# Side-chain swaps in a nanobody against a CYTH domain protein

A tryptophan stood out on one strand of the target, a CYTH domain-containing protein from Chromobacteriaceae. The site around it ran across several strands and nearby loops, mixing nonpolar side chains with serines and charged residues. A series of nanobody variants was ranked against this surface. All structures and effects on binding were computed, and none was checked by experiment.

Target sequence, possibly one domain of the protein: MDGASEPLAGYARAIMGGAGAERIVGREERRDSWREADCEVSLQERVYRFDNGVAIRRRIEVDDYPSEQACAESWITYEVLELGSSPGIEPMSKSFDNGCREAFWLRYHSDAAI

Starting nanobody: EVQVVESGGGLVQPGGSLRLSCAASGFSSSVIILSMAWYRQAPGNQHERVAIIEDDGDTVYRDSVKGRFTISRDNAKNTGYLQMNSLKSEDTAVYYCATSLFDLGTGLYLGEYWGQGTQVTVSS

Folding the sequences together gives this model.
Amino acid sequence: MDGASEPLAGYARAIMGGAGAERIVGREERRDSWREADCEVSLQERVYRFDNGVAIRRRIEVDDYPSEQACAESWITYEVLELGSSPGIEPMSKSFDNGCREAFWLRYHSDAAI
Amino acid sequence: EVQVVESGGGLVQPGGSLRLSCAASGFSSSVIILSMAWYRQAPGNQHERVAIIEDDGDTVYRDSVKGRFTISRDNAKNTGYLQMNSLKSEDTAVYYCATSLFDLGTGLYLGEYWGQGTQVTVSS
């Protein structure tokens, strides 16, 4: 049976405070930081649980470089941890090498329903 | 049990090339690989992300390797690759493959599985 998969971007939009944010029923967070060579690295992981049993992890790792660039490197990953009652989520993981790429992706998919 | 095995490391001069392989096995047909990633660790440092390739083929690279490294995957073989060109002494590290697995039968993420690593040495 080819059930309609739903877009990961809909869950990501809800996570970032857009449409569907009210469907988030649980959050877990882990933070850490450490120094590597000449910079400080920070890690934030959050697991978001939705009212349909879906669980999504958003992970961000940021290096503290001296930079005036608007889109400094950061590693942002969304992963499906639990499908719950969803008919399927596509893609099931998505990564970005900076926050500007994430923001563009969210804006491009801002009108999609979850 | 899940196994992840890296290969293709070695000793190379600056400017040289190497191709790393990552083979994942030991899981049922209901399991998919969400992502395959390469990390590296030089002595005295923690792991750093090098490249990742997603289940839909999209790729992300660390800035310091962009234009020099290319990640790819062959889903039919559950195998990923890292083509490393224009190697520099700064690329010397143990390279690790990490695979994120999801079981479509249960609808649950299984975890991230790591190989034992393959040494890459770029000598001046």

Numbering runs sequentially along each chain and follows no antibody scheme. In the starting model, the binder's CDR2 lay against target W75 and the stretch from P91 to D97, while CDR3 met target R57 and E79 through L83. CDR1 and the framework added further contacts. Each trial made one swap in the parent sequence, meaning the best design up to that point.

## Trial 1: E54->H

The swap E54->H in CDR2 scored far below the parent sequence. The glutamate had hydrogen-bonded to target S93 and S95, reached the backbone of S95, and rested against S93 and K94. The histidine variant could not be placed reliably, so its contacts were unknown. In this sequence, losing the carboxylate or its charge may have unsettled the interface.

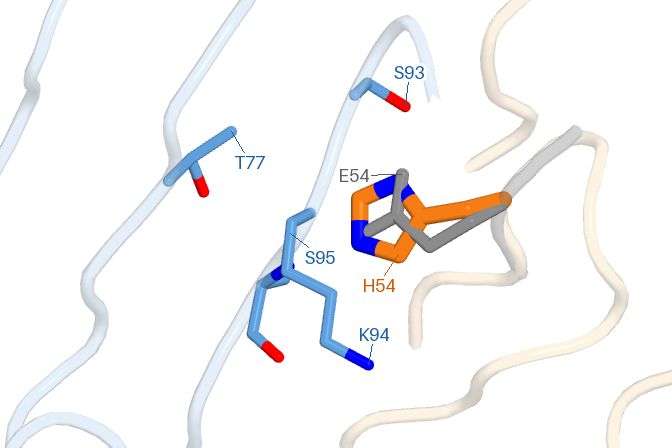
E54->H laid onto the parent's pose near target S93, K94 and S95, with the old side chain gray, the new one orange and target residues blue. Throughout, dashed lines are the polar contacts of just the one model drawn; the text goes by what most predictions agree on, which may be fewer bonds.

## Trial 2: D55->Y

With D55->Y in CDR2, the modelled interaction got weaker. Aspartate had made hydrogen bonds to the backbone of target M92 and S93, whereas tyrosine found no lasting partner. Binder L34 also lost its backbone hydrogen bond to target S93. A short polar group apparently suited this stretch of backbone better than a bulky ring.

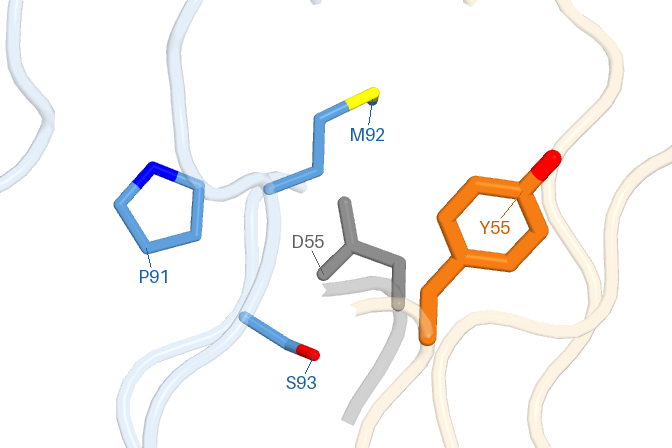
D55->Y beside target P91, M92 and S93.

## Trial 3: F102->Y

F102->Y in CDR3 made the modelled interaction much weaker. Phenylalanine had sat in a nonpolar patch formed by target V80, L81, L83 and M92. Tyrosine added only a hydroxyl, yet no dependable binding arrangement emerged. One plausible cost was burying that polar group among side chains poorly able to hydrogen-bond with it.

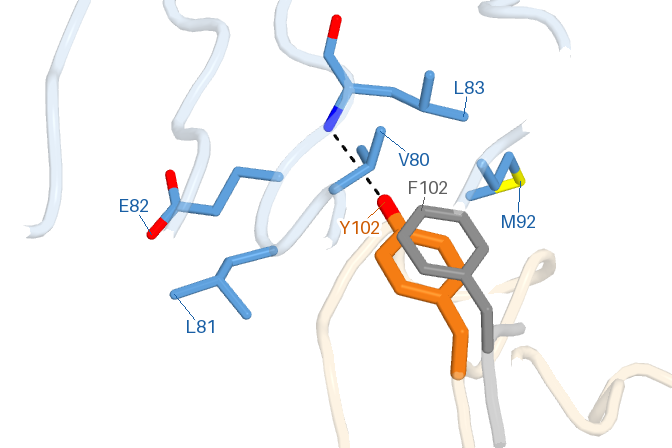
F102->Y with target V80, L81, L83 and M92.

## Trial 4: V60->T

V60->T, in CDR2, scored far below the parent sequence. Valine had nestled against target W75, S95, F96 and D97, but the threonine variant's position on the target was uncertain. The two side chains are nearly the same shape, which suggested that the trouble lay in trading a methyl for a hydroxyl next to the aromatic residues.

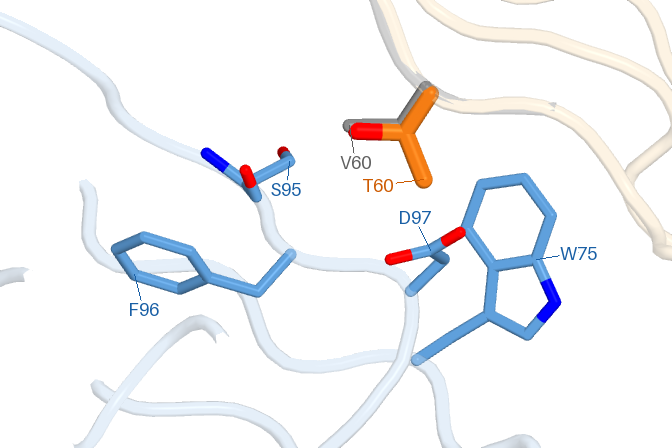
V60->T laid onto the parent's pose, with target W75, S95, F96 and D97.

## Trial 5: D58->G

The modelled interaction weakened sharply with D58->G in CDR2. Aspartate had formed a salt bridge with target K94, and the glycine variant gave no trustworthy complex. Glycine removes the charge and makes a backbone more flexible, and either change could have contributed.

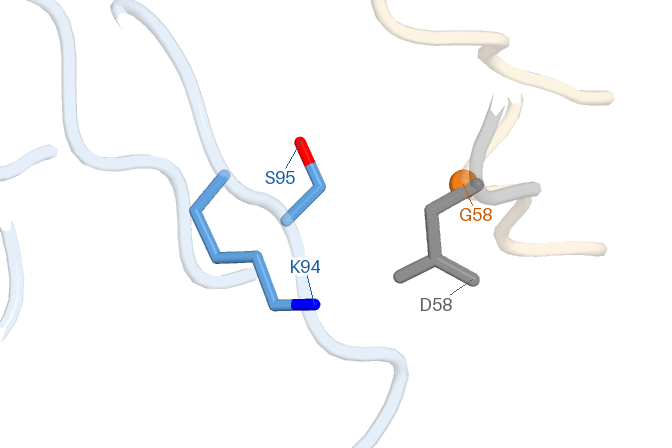
D58->G overlaid on the parent's pose near target K94 and S95.

## Trial 6: D58->Y

At the same position, D58->Y also scored far below the parent sequence. Tyrosine could not replace the salt bridge to target K94, and the binder's placement was again unresolved. Since both a tiny and a large neutral residue fared badly, the lost negative charge was the simplest shared explanation.

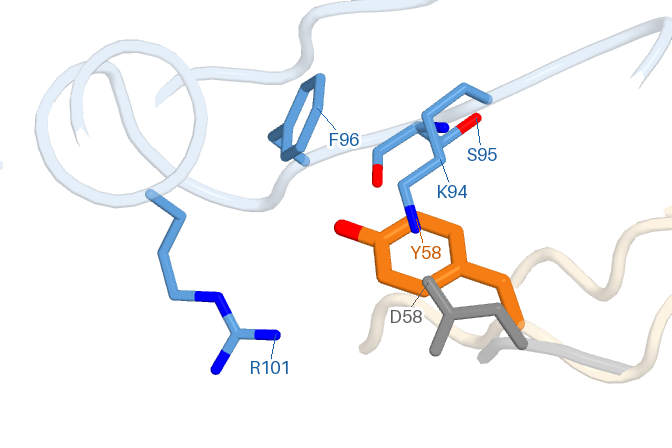
D58->Y overlaid on the parent's pose near target K94, S95, F96 and R101.

## Trial 7: E54->T

E54->T in CDR2 left the modelled interaction much weaker. No reliable structure showed what became of the glutamate's hydrogen bonds to target S93 and S95. Threonine can form such bonds too, but its short, branched side chain may have been unable to reach both serines.

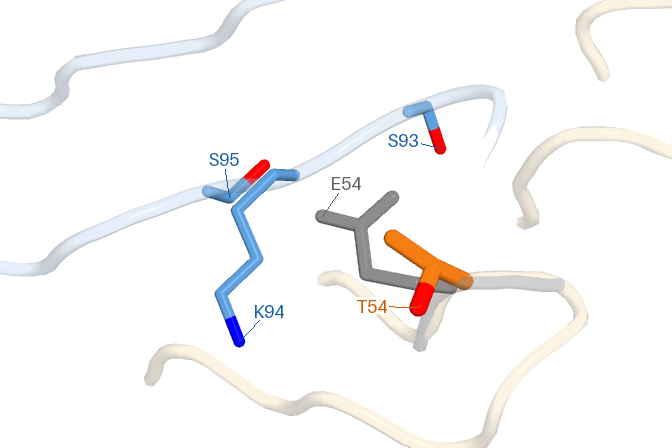
E54->T laid onto the parent's pose beside target S93, K94 and S95.

## Trial 8: I52->F

The CDR2 swap I52->F scored far below the parent sequence. Isoleucine had leaned on target W75. Although phenylalanine is also nonpolar and can stack with tryptophan, the variant had no convincing fit to the target. Its rigid ring may have been too large for a spot where binder R49 and V60 already touched the same tryptophan.

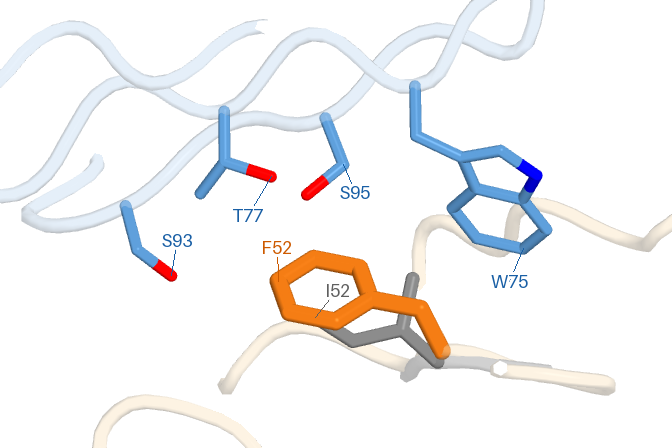
I52->F superimposed on the parent's pose, with target W75, T77, S93 and S95.

## Trial 9: V60->N

With V60->N, the modelled interaction got far weaker. Asparagine put an amide where valine had met target W75 and F96, and the complex could not be modelled with confidence. Together with the threonine result, this pointed to a preference for nonpolar surface at position 60. The starting design was still the parent sequence.

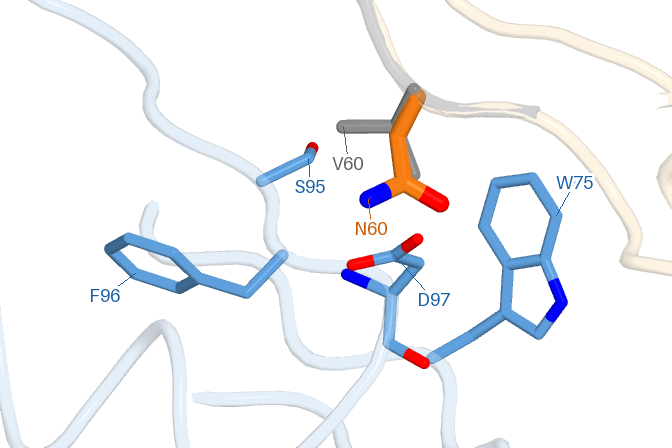
V60->N superimposed on the parent's pose, with target W75, S95, F96 and D97.

## Trial 10: L34->K

L34->K in CDR1 scored above the parent sequence and was carried forward. Leucine had touched target M92 and hydrogen-bonded through its own backbone to S93. Lysine lay against target E79, M92 and S93, formed a salt bridge with E79, and donated a hydrogen bond to the backbone of V80. Its hydrocarbon stem seemed to take over leucine's packing while its charged tip reached polar partners that leucine could not use.

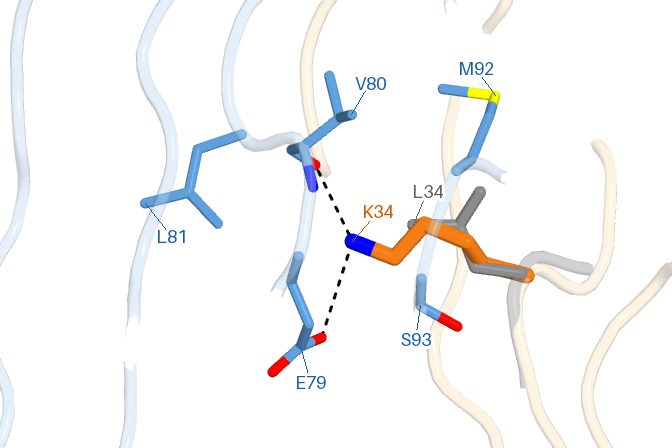
L34->K among target E79, V80, M92 and S93.

## Trial 11: K34->Y

K34->Y scored far below the new parent sequence. The swap removed the amine that had engaged target E79 and the V80 backbone, and no credible binding geometry remained. A broad, stiff ring probably fitted poorly where leucine and lysine had both lain against target M92.

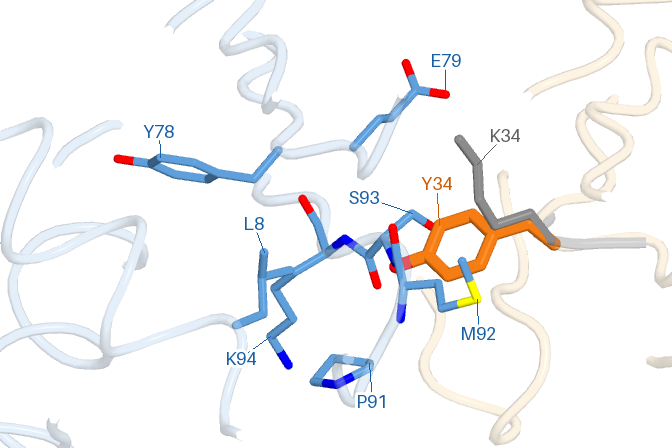
K34->Y laid onto the parent's pose near target Y78, E79, M92 and S93.

## Trial 12: F102->L

The modelled interaction got weaker with F102->L in CDR3. The binder adopted a different pose, in which leucine touched target G99 and C100 instead of the patch of V80, L81, L83 and M92. Nonpolar character alone was apparently insufficient. With tyrosine also disfavored, the patch seemed to prefer a full ring without a polar tip.

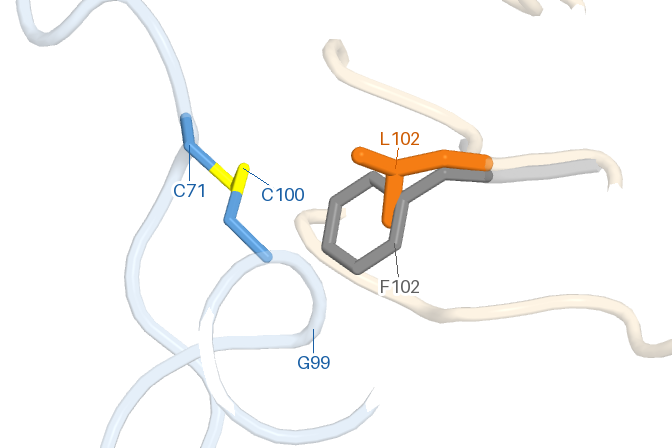
F102->L with the old binder laid onto the new pose, near target C71, G99 and C100.

## Trial 13: E54->H

E54->H, now made alongside binder K34, strengthened the modelled interaction and entered the parent sequence. Histidine kept the hydrogen bonds to target S93, S95 and the S95 backbone. It also preserved the packing against S93 and K94 and extended it to S95, so the ring may have covered the strand better while doing the same polar work.

The identical swap had scored far below the starting design in trial 1, and the two backgrounds differed only at position 34. Perhaps lysine anchored the binder well enough for histidine to settle, though the contacts did not establish a mechanism.

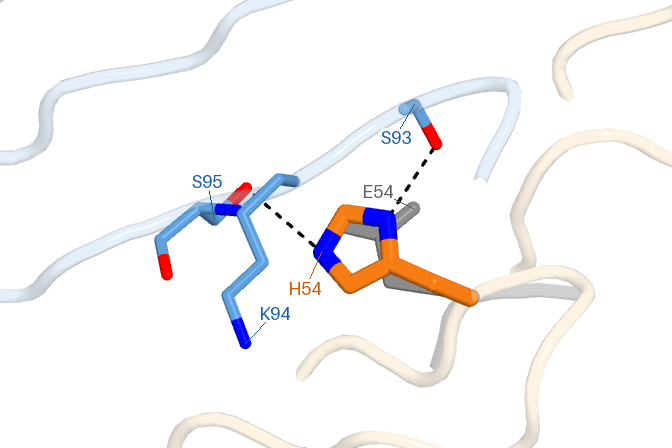
E54->H beside target S93, K94 and S95.

## Trial 14: G107->R

G107->R in CDR3 scored above the parent sequence and was kept with K34 and H54. Glycine had offered a backbone-to-backbone hydrogen bond with target L83. Arginine retained it, packed against L83, and hydrogen-bonded to the backbone of target G84 and S86. A long side chain ending in several donors is well suited to the exposed carbonyls of a loop.

Elsewhere, salt bridges appeared between binder R62 and target D63 and between binder E112 and target R59. Binder K34, D55 and D56 lost packing against target S93, M92 and P91, respectively. The gain may therefore have reflected this wider adjustment as well as the arginine's own contacts.

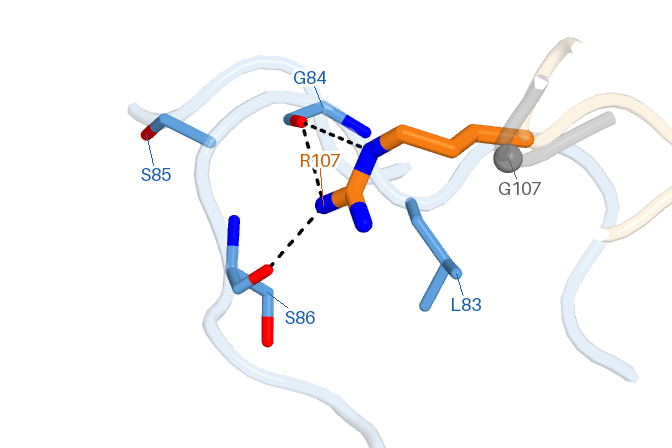
G107->R next to target L83, G84, S85 and S86.

## Trial 15: R107->W

After R107->W, the modelled interaction was much weaker. Arginine had engaged target L83, G84 and S86, whereas the tryptophan variant could not be positioned with any certainty. Glycine had been tolerated without side-chain bonds, so their loss was unlikely to be the whole explanation. The bulky indole may also have crowded the target loop.

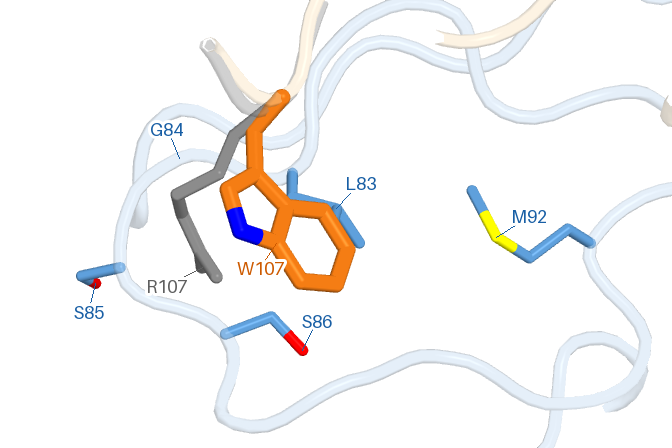
R107->W overlaid on the parent's pose, with target L83, G84, S86 and M92.

## Trial 16: K34->E

K34->E in CDR1 scored far below the parent sequence. Lysine had paired with target E79, bonded to the V80 backbone and touched M92. The variant yielded no reliable complex, but a glutamate here would be expected to repel E79 and could not donate a hydrogen bond to a backbone carbonyl.

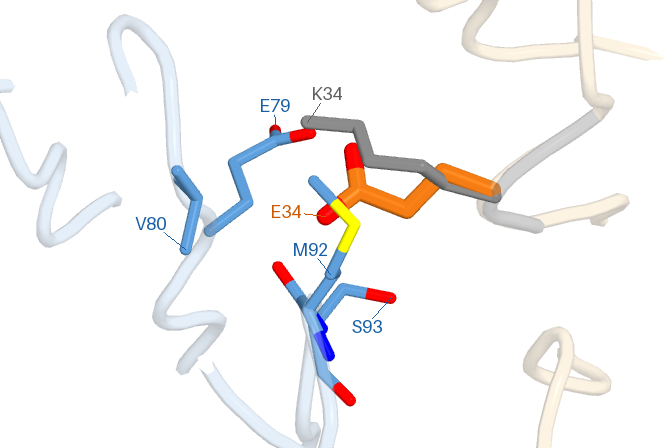
K34->E laid onto the parent's pose near target E79, V80, M92 and S93.

## Trial 17: Y109->W

Y109->W in CDR3 scored about level with the parent sequence, which kept its tyrosine. Tryptophan preserved the packing against target R57 and L81 and the backbone-to-backbone hydrogen bond with L81. The hydrogen bond to R57 disappeared, as did the contact between binder I52 and target W75. An aromatic face and the backbone pairing seemed to matter more here than the hydroxyl.

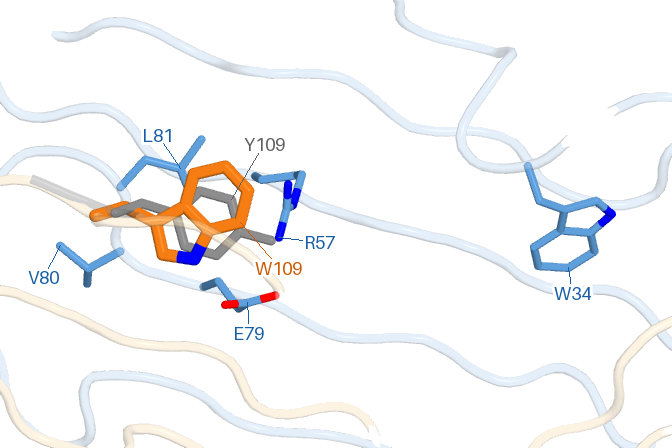
Y109->W with target W34, R57 and L81.

## Trial 18: K34->Q

K34->Q left the modelled interaction essentially unchanged, and lysine stayed. Glutamine gave up the salt bridge to target E79 but still bonded to the V80 backbone and touched M92. It added a hydrogen bond to the M92 backbone, packing against S93, and a bond from its own backbone to S93.

Binder D55 gained contacts with target P91 and M92, and binder Q46 with target E36. Meanwhile, binder I52 parted from target W75, and binder E112 lost its salt bridge to target R59. These changes may have balanced out, suggesting that a long neutral donor could stand in for the positive charge.

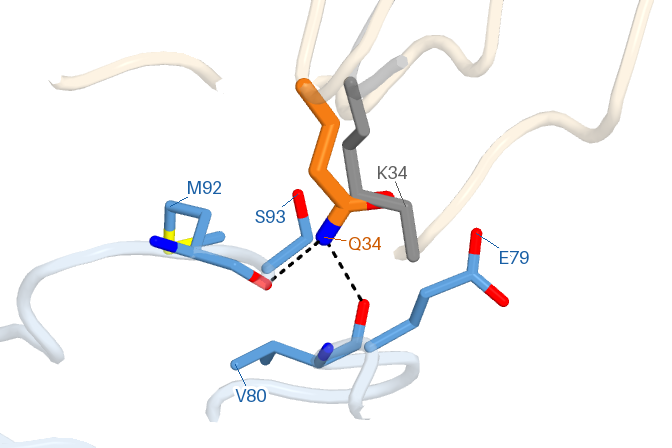
K34->Q among target E79, V80, M92 and S93.

## The final design

The best design of the series carried L34->K, E54->H and G107->R. It scored far above the starting nanobody, and its interface was predicted with confidence.

Final sequence: EVQVVESGGGLVQPGGSLRLSCAASGFSSSVIIKSMAWYRQAPGNQHERVAIIHDDGDTVYRDSVKGRFTISRDNAKNTGYLQMNSLKSEDTAVYYCATSLFDLGTRLYLGEYWGQGTQVTVSS

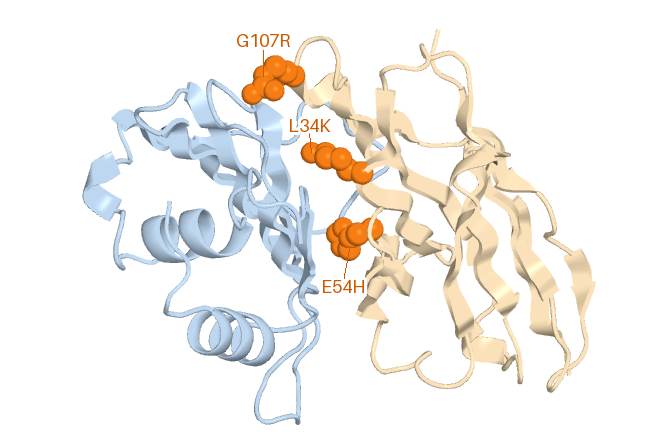
The whole final complex, with the target pale blue, the binder pale orange, and the side chains from L34->K, E54->H and G107->R as orange spheres.

## What this target wants from a binder

The predictions favored two closely fitted nonpolar contacts: binder F102 against target V80, L83 and M92, and binder I52 and V60 against target W75. Phenylalanine suited the first, and compact aliphatic side chains suited the second.

Around these, they favored polar side chains able to reach specific partners. Binder position 34 did best with a long, flexible donor to the target V80 backbone, either lysine, which also paired with target E79, or glutamine. Position 54 bridged target S93 and S95, with histidine preferred over glutamate only once binder K34 was present. Aspartate at 58 matched target K94, aspartate outperformed tyrosine at 55, and arginine at 107 engaged the target loop from L83 to S86. Position 109 accepted tyrosine or tryptophan, with its backbone paired to target L81.

The predictions disfavored polar groups at binder position 60, tyrosine or leucine at 102, threonine at 54, a negative charge at 34, and loss of the acid at 58. The large aromatic residues tried at 34, 52, 55, 58 and 107 all weakened the modelled interaction, so added bulk was a poor substitute for a side chain matched to its partner.